Side-chain swaps in a minibinder against MraZ

The surface that the binder covered on MraZ, a transcriptional regulator from a Halothiobacillaceae bacterium, was made up of helices, neighboring loops and a small area of beta strand. It mixed aromatic and aliphatic side chains with charged ones. The binder was a helical miniprotein of 66 residues. None of the designs was made or assayed, so all structures and binding effects are predictions.

Target sequence: MGEPVEKLSLRGAAELTLDDKGRMAIPARYREELMRHCGGEIVVTVDYTPGPYLFIYPRPQWETFQARLMELTGFDDGVRMVQRRMLGYAMDTTMDGQGRILISPTLRKEATLDKNTVLIGQNNRFELWNESAWQERNAEVKYSAELLDKLSSLAL

Starting binder sequence: SPPPPMSLEELKAAFVVYMIQQEGDETLEEIKEAFNQLAAPYIAQLSEEDRRKFAEFQRRVVEKLQ

Here is the predicted structure of the unmutated complex.
Amino acid sequence: MGEPVEKLSLRGAAELTLDDKGRMAIPARYREELMRHCGGEIVVTVDYTPGPYLFIYPRPQWETFQARLMELTGFDDGVRMVQRRMLGYAMDTTMDGQGRILISPTLRKEATLDKNTVLIGQNNRFELWNESAWQERNAEVKYSAELLDKLSSLAL
Amino acid sequence: SPPPPMSLEELKAAFVVYMIQQEGDETLEEIKEAFNQLAAPYIAQLSEEDRRKFAEFQRRVVEKLQ
Repeated sequence: MGEPVEKLSLRGAAELTLDDKGRMAIPARYREELMRHCGGEIVVTVDYTPGPYLFIYPRPQWETFQARLMELTGFDDGVRMVQRRMLGYAMDTTMDGQGRILISPTLRKEATLDKNTVLIGQNNRFELWNESAWQERNAEVKYSAELLDKLSSLAL
Repeated sequence: SPPPPMSLEELKAAFVVYMIQQEGDETLEEIKEAFNQLAAPYIAQLSEEDRRKFAEFQRRVVEKLQ
């Protein structure tokens, strides 16, 4: 993690469907890069505030995020809140032979995900959104909550 | 009209996540400045005391993460 890793370039948006078991197929255009970069090893978590989306990190990027967040241990209650939520919900998963990852029932419930989702590339991670919430957020995002990581939304 | 206000604690959390999520060639000071441009409407709604507390918090975070 201290040495440079080839920079990820996860970009674009894709409408996706979760199957009955909570699996989603990673779009083919990302699968080769993810296999090359992280062997399909993924961490899924929530944002620090409740919202209708999850973060999906390749494991190396998650480990960097986690390490830097842990450097701030003891700074104040805002840091503790971020740690409690984002580390506490973090779930390891691995992309299977058909390019699918599992989103646990707990994470789906926390992010209010249903069958219809949108996957948003953010270079070094994805956001996985409830589709209806994504469309509603795009209609209003420029006026509210943009700062809370929602400004990385492609809708801007 | 202005966005709904964010508490000092919410802004601190937002700043921490923003700073840590960035991967690129920008310095931590440049990332802080970018955050402040995006967050200007929320920062402007803080009291003067809370703006000072937020700036000091940001300084501490930048120093720690460098």

In the starting model, binder helix 1 ran past target Y48, F65, L69 and V82 toward Y57 and R125, while binder helix 3 lay against target residues from R68 to V79. Each step made one swap in the working design, meaning the best design up to that point, and a swap was carried forward only if it improved the prediction.

The first step, V17I in helix 1, was predicted to be deleterious. Valine had rested against target Y48 and V82, and isoleucine kept those partners while also reaching target F65 and M86. The added contacts did not explain the loss, although the extra carbon may have crowded a space that valine already filled. Valine stayed.

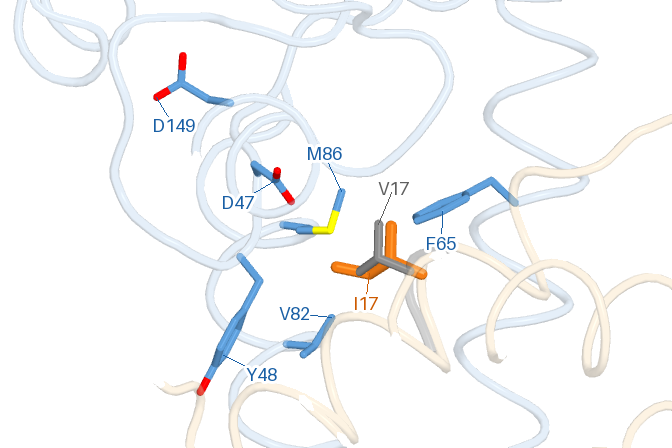
V17I near target Y48, F65, V82 and M86, with the old side chain in gray, the new one in orange and target residues in blue. Only one of the repeated predictions is pictured each time, with dashes for its possible hydrogen bonds; only those that persist from model to model count as bonds in the text.

Farther along helix 1, I20W gave a large predicted loss. Isoleucine had nestled among target F65, R68 and L69, but with tryptophan the binder could not be placed reliably on the target. The indole was probably too bulky for this site, and the swap was discarded.

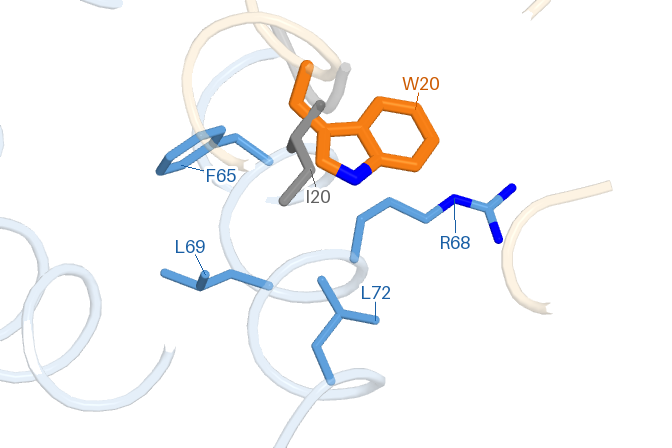
I20W with target F65, R68, L69 and L72.

Near the end of helix 3, L65F was predicted to be beneficial. Phenylalanine touched the same target residues as leucine had, R68, E71 and L72. Its flat ring may have fitted more closely over L72 and the carbon stems of the charged side chains. The working design now had an F65 of its own, distinct from target F65.

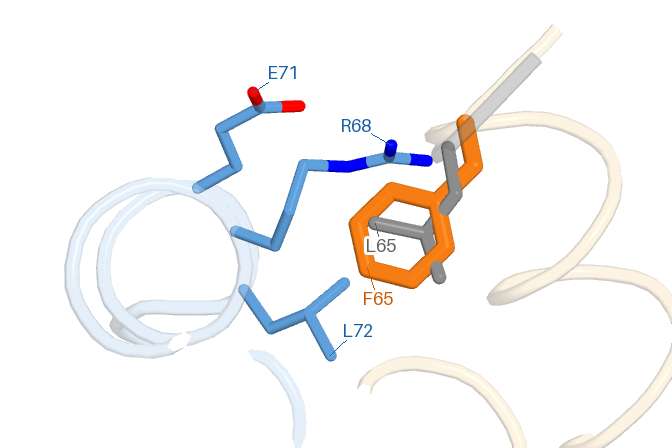
L65F with target R68, E71 and L72.

The next swap, I20L, was favored by the calculation. Leucine kept the contacts with target F65, R68 and L69, while elsewhere binder E10 met target M81 and binder V16 met target V82. Leucine is the same size as isoleucine but branches farther from the backbone, a shape that may have let helix 1 settle more comfortably on the target. It joined L65F in the working design.

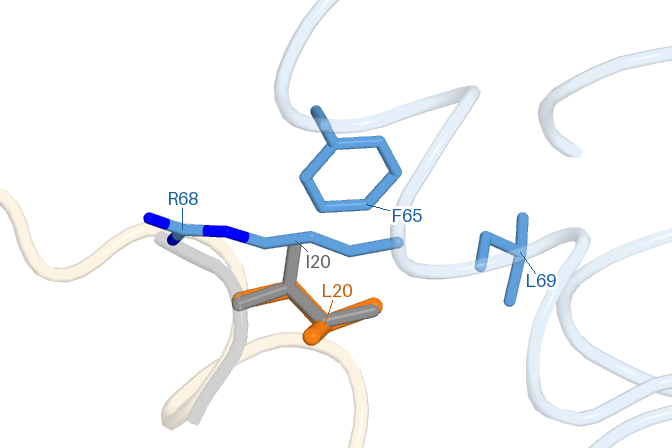
I20L among target F65, R68 and L69.

In the loop after helix 1, G24A was predicted to be neutral. Neither glycine nor alanine made lasting contact with the target. Binder D25 gained a salt bridge to target K7, and binder E9 replaced E10 against target M81, but these changes brought no net advantage, so glycine was retained.

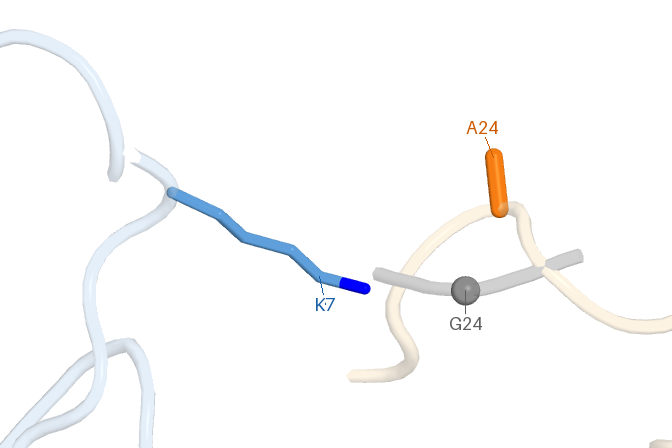
G24A shown with target K7.

The calculation was indifferent to R60K in helix 3. Arginine and lysine both lay against target F75, presumably because each offers an aromatic ring a long hydrocarbon stem. The working design kept arginine.

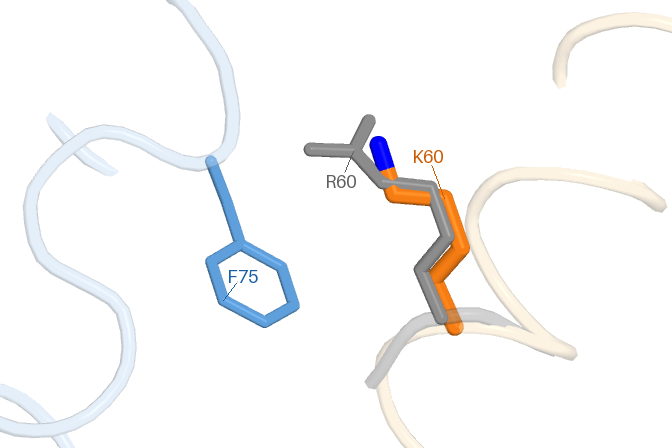
R60K beside target F75.

At binder position 65, F65Q was predicted to be harmless, though no improvement. Glutamine still touched target L72, and it exchanged the ring's packing against target R68 and E71 for hydrogen bonds to their side chains and to the R68 backbone. Polar bonds apparently made up for the lost ring at this partly charged site. Phenylalanine remained in place.

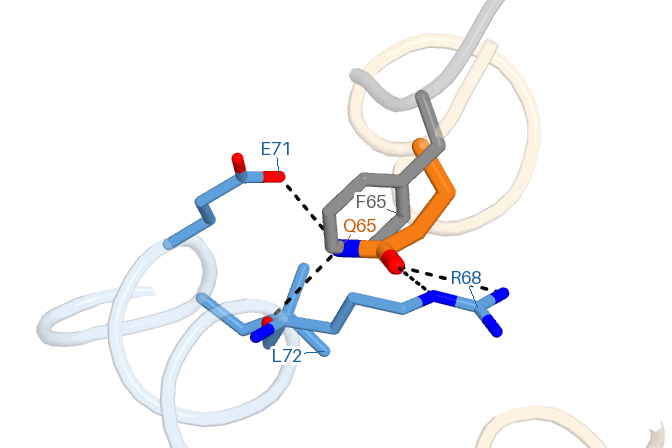
Binder swap F65Q with target R68, E71 and L72.

With A13V in helix 1, the design was predicted to bind worse. Alanine had sat against target Y48, and valine reached target G78 as well. However, binder E10 parted from target M81, and binder K12 and A14 lost their packing against target D76 and Y48, respectively. The branched side chain seemed to prop the helix away from the surface, and it was not adopted.

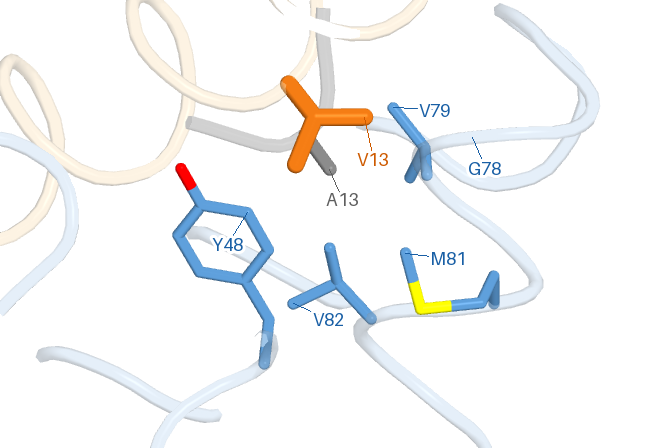
A13V with target Y48, G78, V79, M81 and V82.

Q21F, at the end of helix 1, was strongly disfavored by the calculation. Glutamine had hydrogen bonded to target Y57 and R125, with a backbone hydrogen bond to target N124. Phenylalanine preserved the packing against target F55, F65 and R125 but made none of those bonds. The binder shifted, and its E10, A14 and V16 lost contacts. The amide had probably helped hold the helix in register, so glutamine stayed on as a likely anchor.

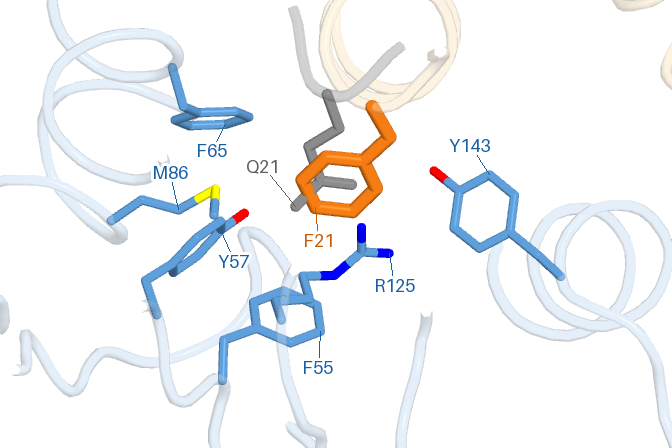
Q21F among target F55, Y57, F65 and R125.

The following step, L20Y, was predicted to be very harmful. Leucine had fitted against target F65, R68 and L69, whereas tyrosine left the binder without a trustworthy bound model. Together with the tryptophan result, this suggested a site with room for a medium aliphatic side chain but not a large aromatic one. Leucine was kept.

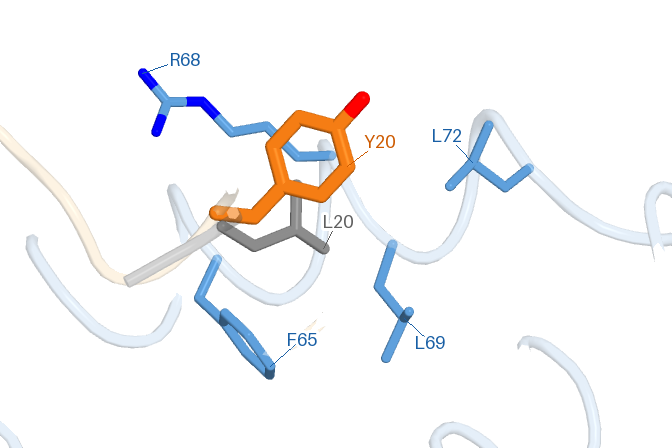
L20Y with target F65, R68, L69 and L72.

A13L produced a large predicted loss. Leucine extended beyond alanine's partner, target Y48, to target G78 and V82, and a backbone hydrogen bond appeared between binder M19 and target R68. Yet binder E10, K12 and A14 lost the same packing as they had with valine. Bulk at position 13 again appeared to gain contacts at its neighbors' expense, and alanine stayed.

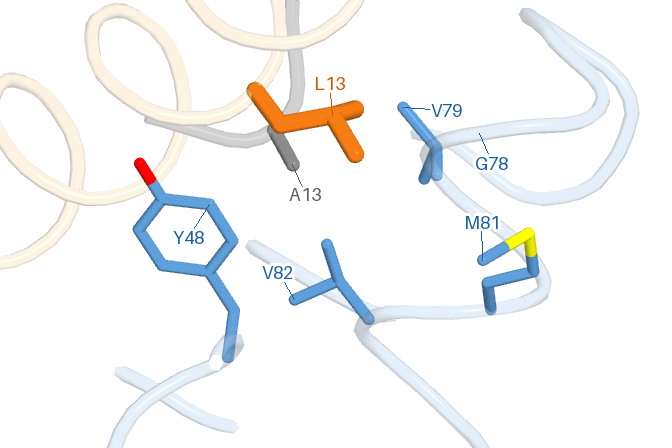
A13L with target Y48, G78, V79, M81 and V82.

One residue earlier, K12Q was predicted to be helpful. Lysine had formed a salt bridge with target D76. Glutamine hydrogen bonded to that aspartate instead, and it also lay against target G78 and bonded to its backbone. Binder R60 took up a salt bridge with D76 and binder E9 touched target M81, while binder V17 lost contact with target M86. The shorter, neutral amide may have suited the exposed backbone at the glycine while leaving the aspartate's charge available to arginine. The swap entered the working design alongside I20L and L65F.

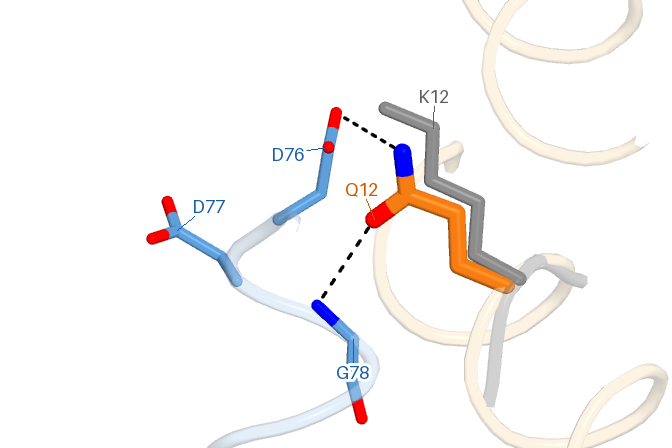
K12Q beside target D76, D77 and G78.

A13V was then tried with Q12 present and was predicted to be strongly deleterious. Alanine now touched target Y48, G78 and M81, and valine traded M81 for V82. Binder E9 lost target D77, and both E9 and E10 lost M81. The penalty was greater than before, perhaps because this end of the helix now fitted more closely and had less room for branching. Alanine was again retained.

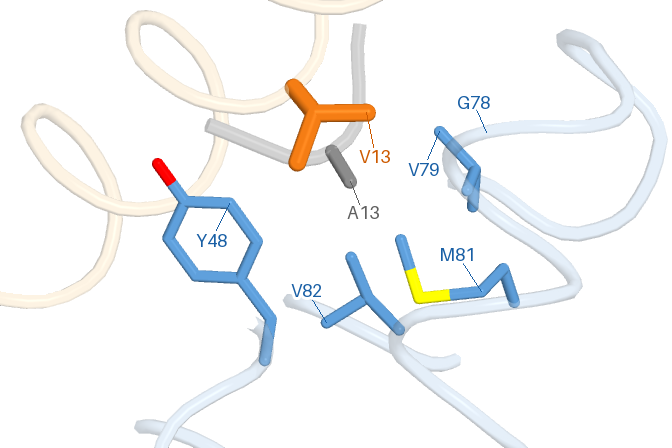
A13V shown with target Y48, G78, M81 and V82.

In helix 3, K64W brought neither a predicted gain nor a predicted loss. Tryptophan covered target E71, L72 and F75, as lysine had, and added a hydrogen bond to E71, while binder E9 slipped off target M81. This site seemed open enough to accept a large ring without rewarding it, and lysine stayed.

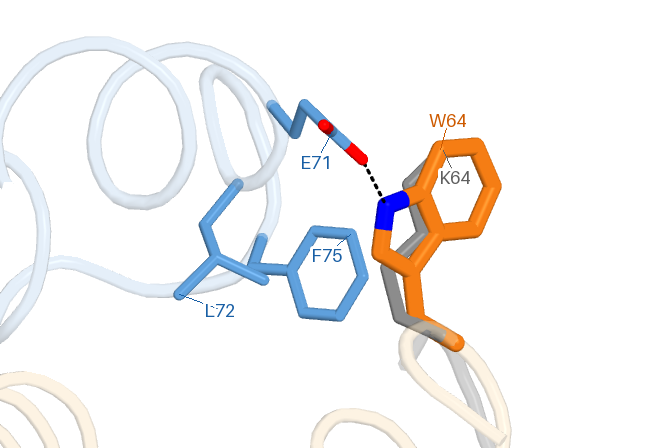
K64W with target E71, L72 and F75.

The loop swap E23N was predicted to be neutral. Glutamate had both touched and hydrogen bonded to target N124, whereas the shorter asparagine only touched it. That bond probably contributed little, as is common where water can take a partner's place. The working design was unchanged.

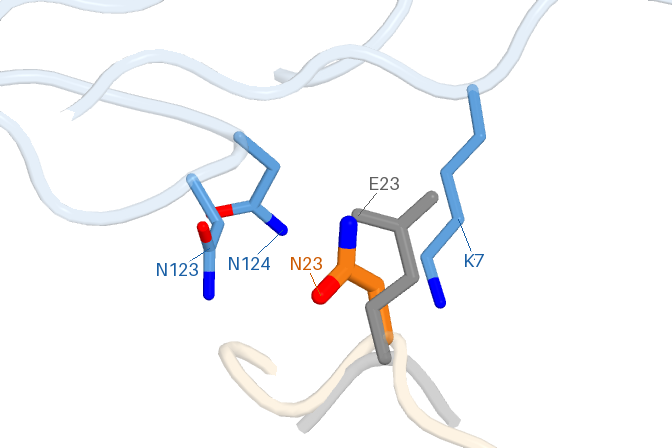
E23N with target K7, N123 and N124.

With F57Y in helix 3, the design was predicted to bind far worse. Phenylalanine had lain against target F75, D76 and V79. Tyrosine lost V79 and hydrogen bonded to D76, while binder Q12 lost both its bond and its packing with that aspartate. Binder E10 also left target M81, although binder V17 gained target F65 and M86. The added hydroxyl may have competed with Q12 and drawn the ring out of its nonpolar seat. Phenylalanine was kept.

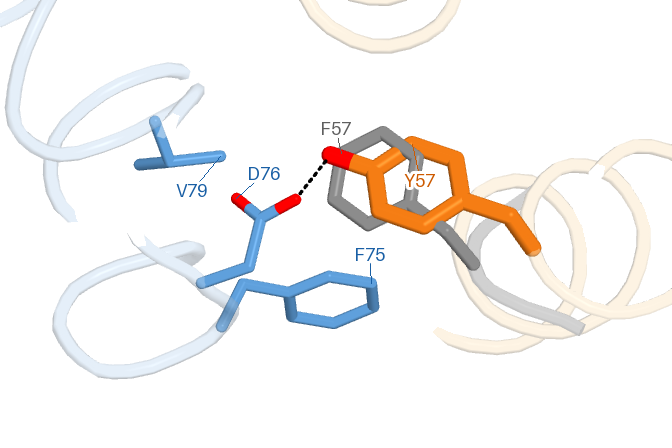
F57Y among target F75, D76 and V79.

In helix 2, L38M was neither favored nor disfavored by the calculation. Neither leucine nor methionine engaged the target consistently, which probably explained the tolerance. Binder V17 regained contact with target M86 to no evident benefit, and leucine remained.

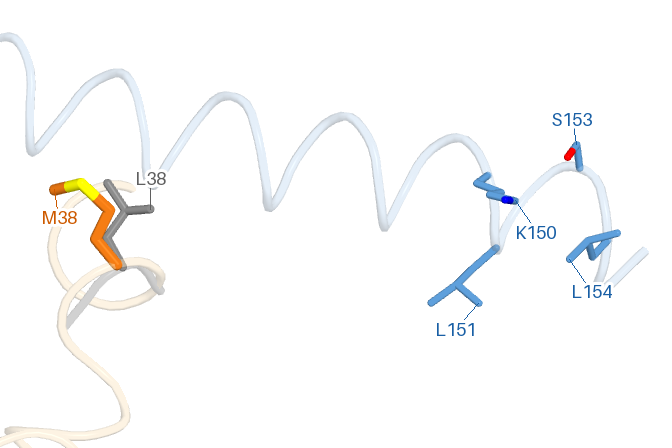
L38M shown with target K150, L151, S153 and L154.

The best design overall carried K12Q, I20L and L65F. It was predicted to bind far better than the starting design, and its interface was modelled with confidence.

Final binder sequence: SPPPPMSLEELQAAFVVYMLQQEGDETLEEIKEAFNQLAAPYIAQLSEEDRRKFAEFQRRVVEKFQ

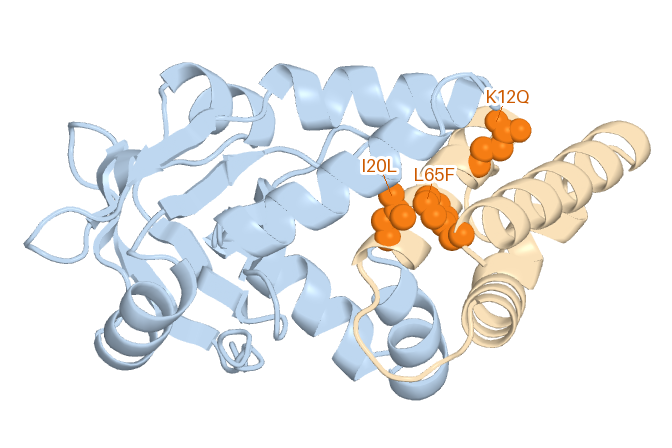
The final complex, with the target in pale blue, the binder in pale orange and the side chains changed by K12Q, I20L and L65F as orange spheres.

Taken together, the predictions favored a binder whose helix 1 presented closely sized nonpolar side chains between polar anchors. Alanine was preferred at position 13 against target Y48 and G78, valine at 17 against target Y48 and V82, and leucine at 20 among target F65, R68 and L69. Glutamine was favored on either side, at 12 for hydrogen bonds to target D76 and the G78 backbone, and at 21 for bonds to target Y57 and R125. On helix 3, the calculation preferred phenylalanine at 57 beside target F75 and V79, and either phenylalanine or glutamine at 65. Binder V16 and V61 also covered target L72, but were never varied.

The swaps tried at binder positions 23, 24, 38, 60 and 64 made little predicted difference, although position 60 was varied only before its arginine paired with target D76. The predictions argued against extra bulk at 13 or 17, large aromatic rings at 20, a nonpolar ring in place of the amide at 21, and a hydroxyl on the ring at 57. On this surface they favored side chains that fitted their own sites and left their neighbors seated, over those that simply reached more of the target.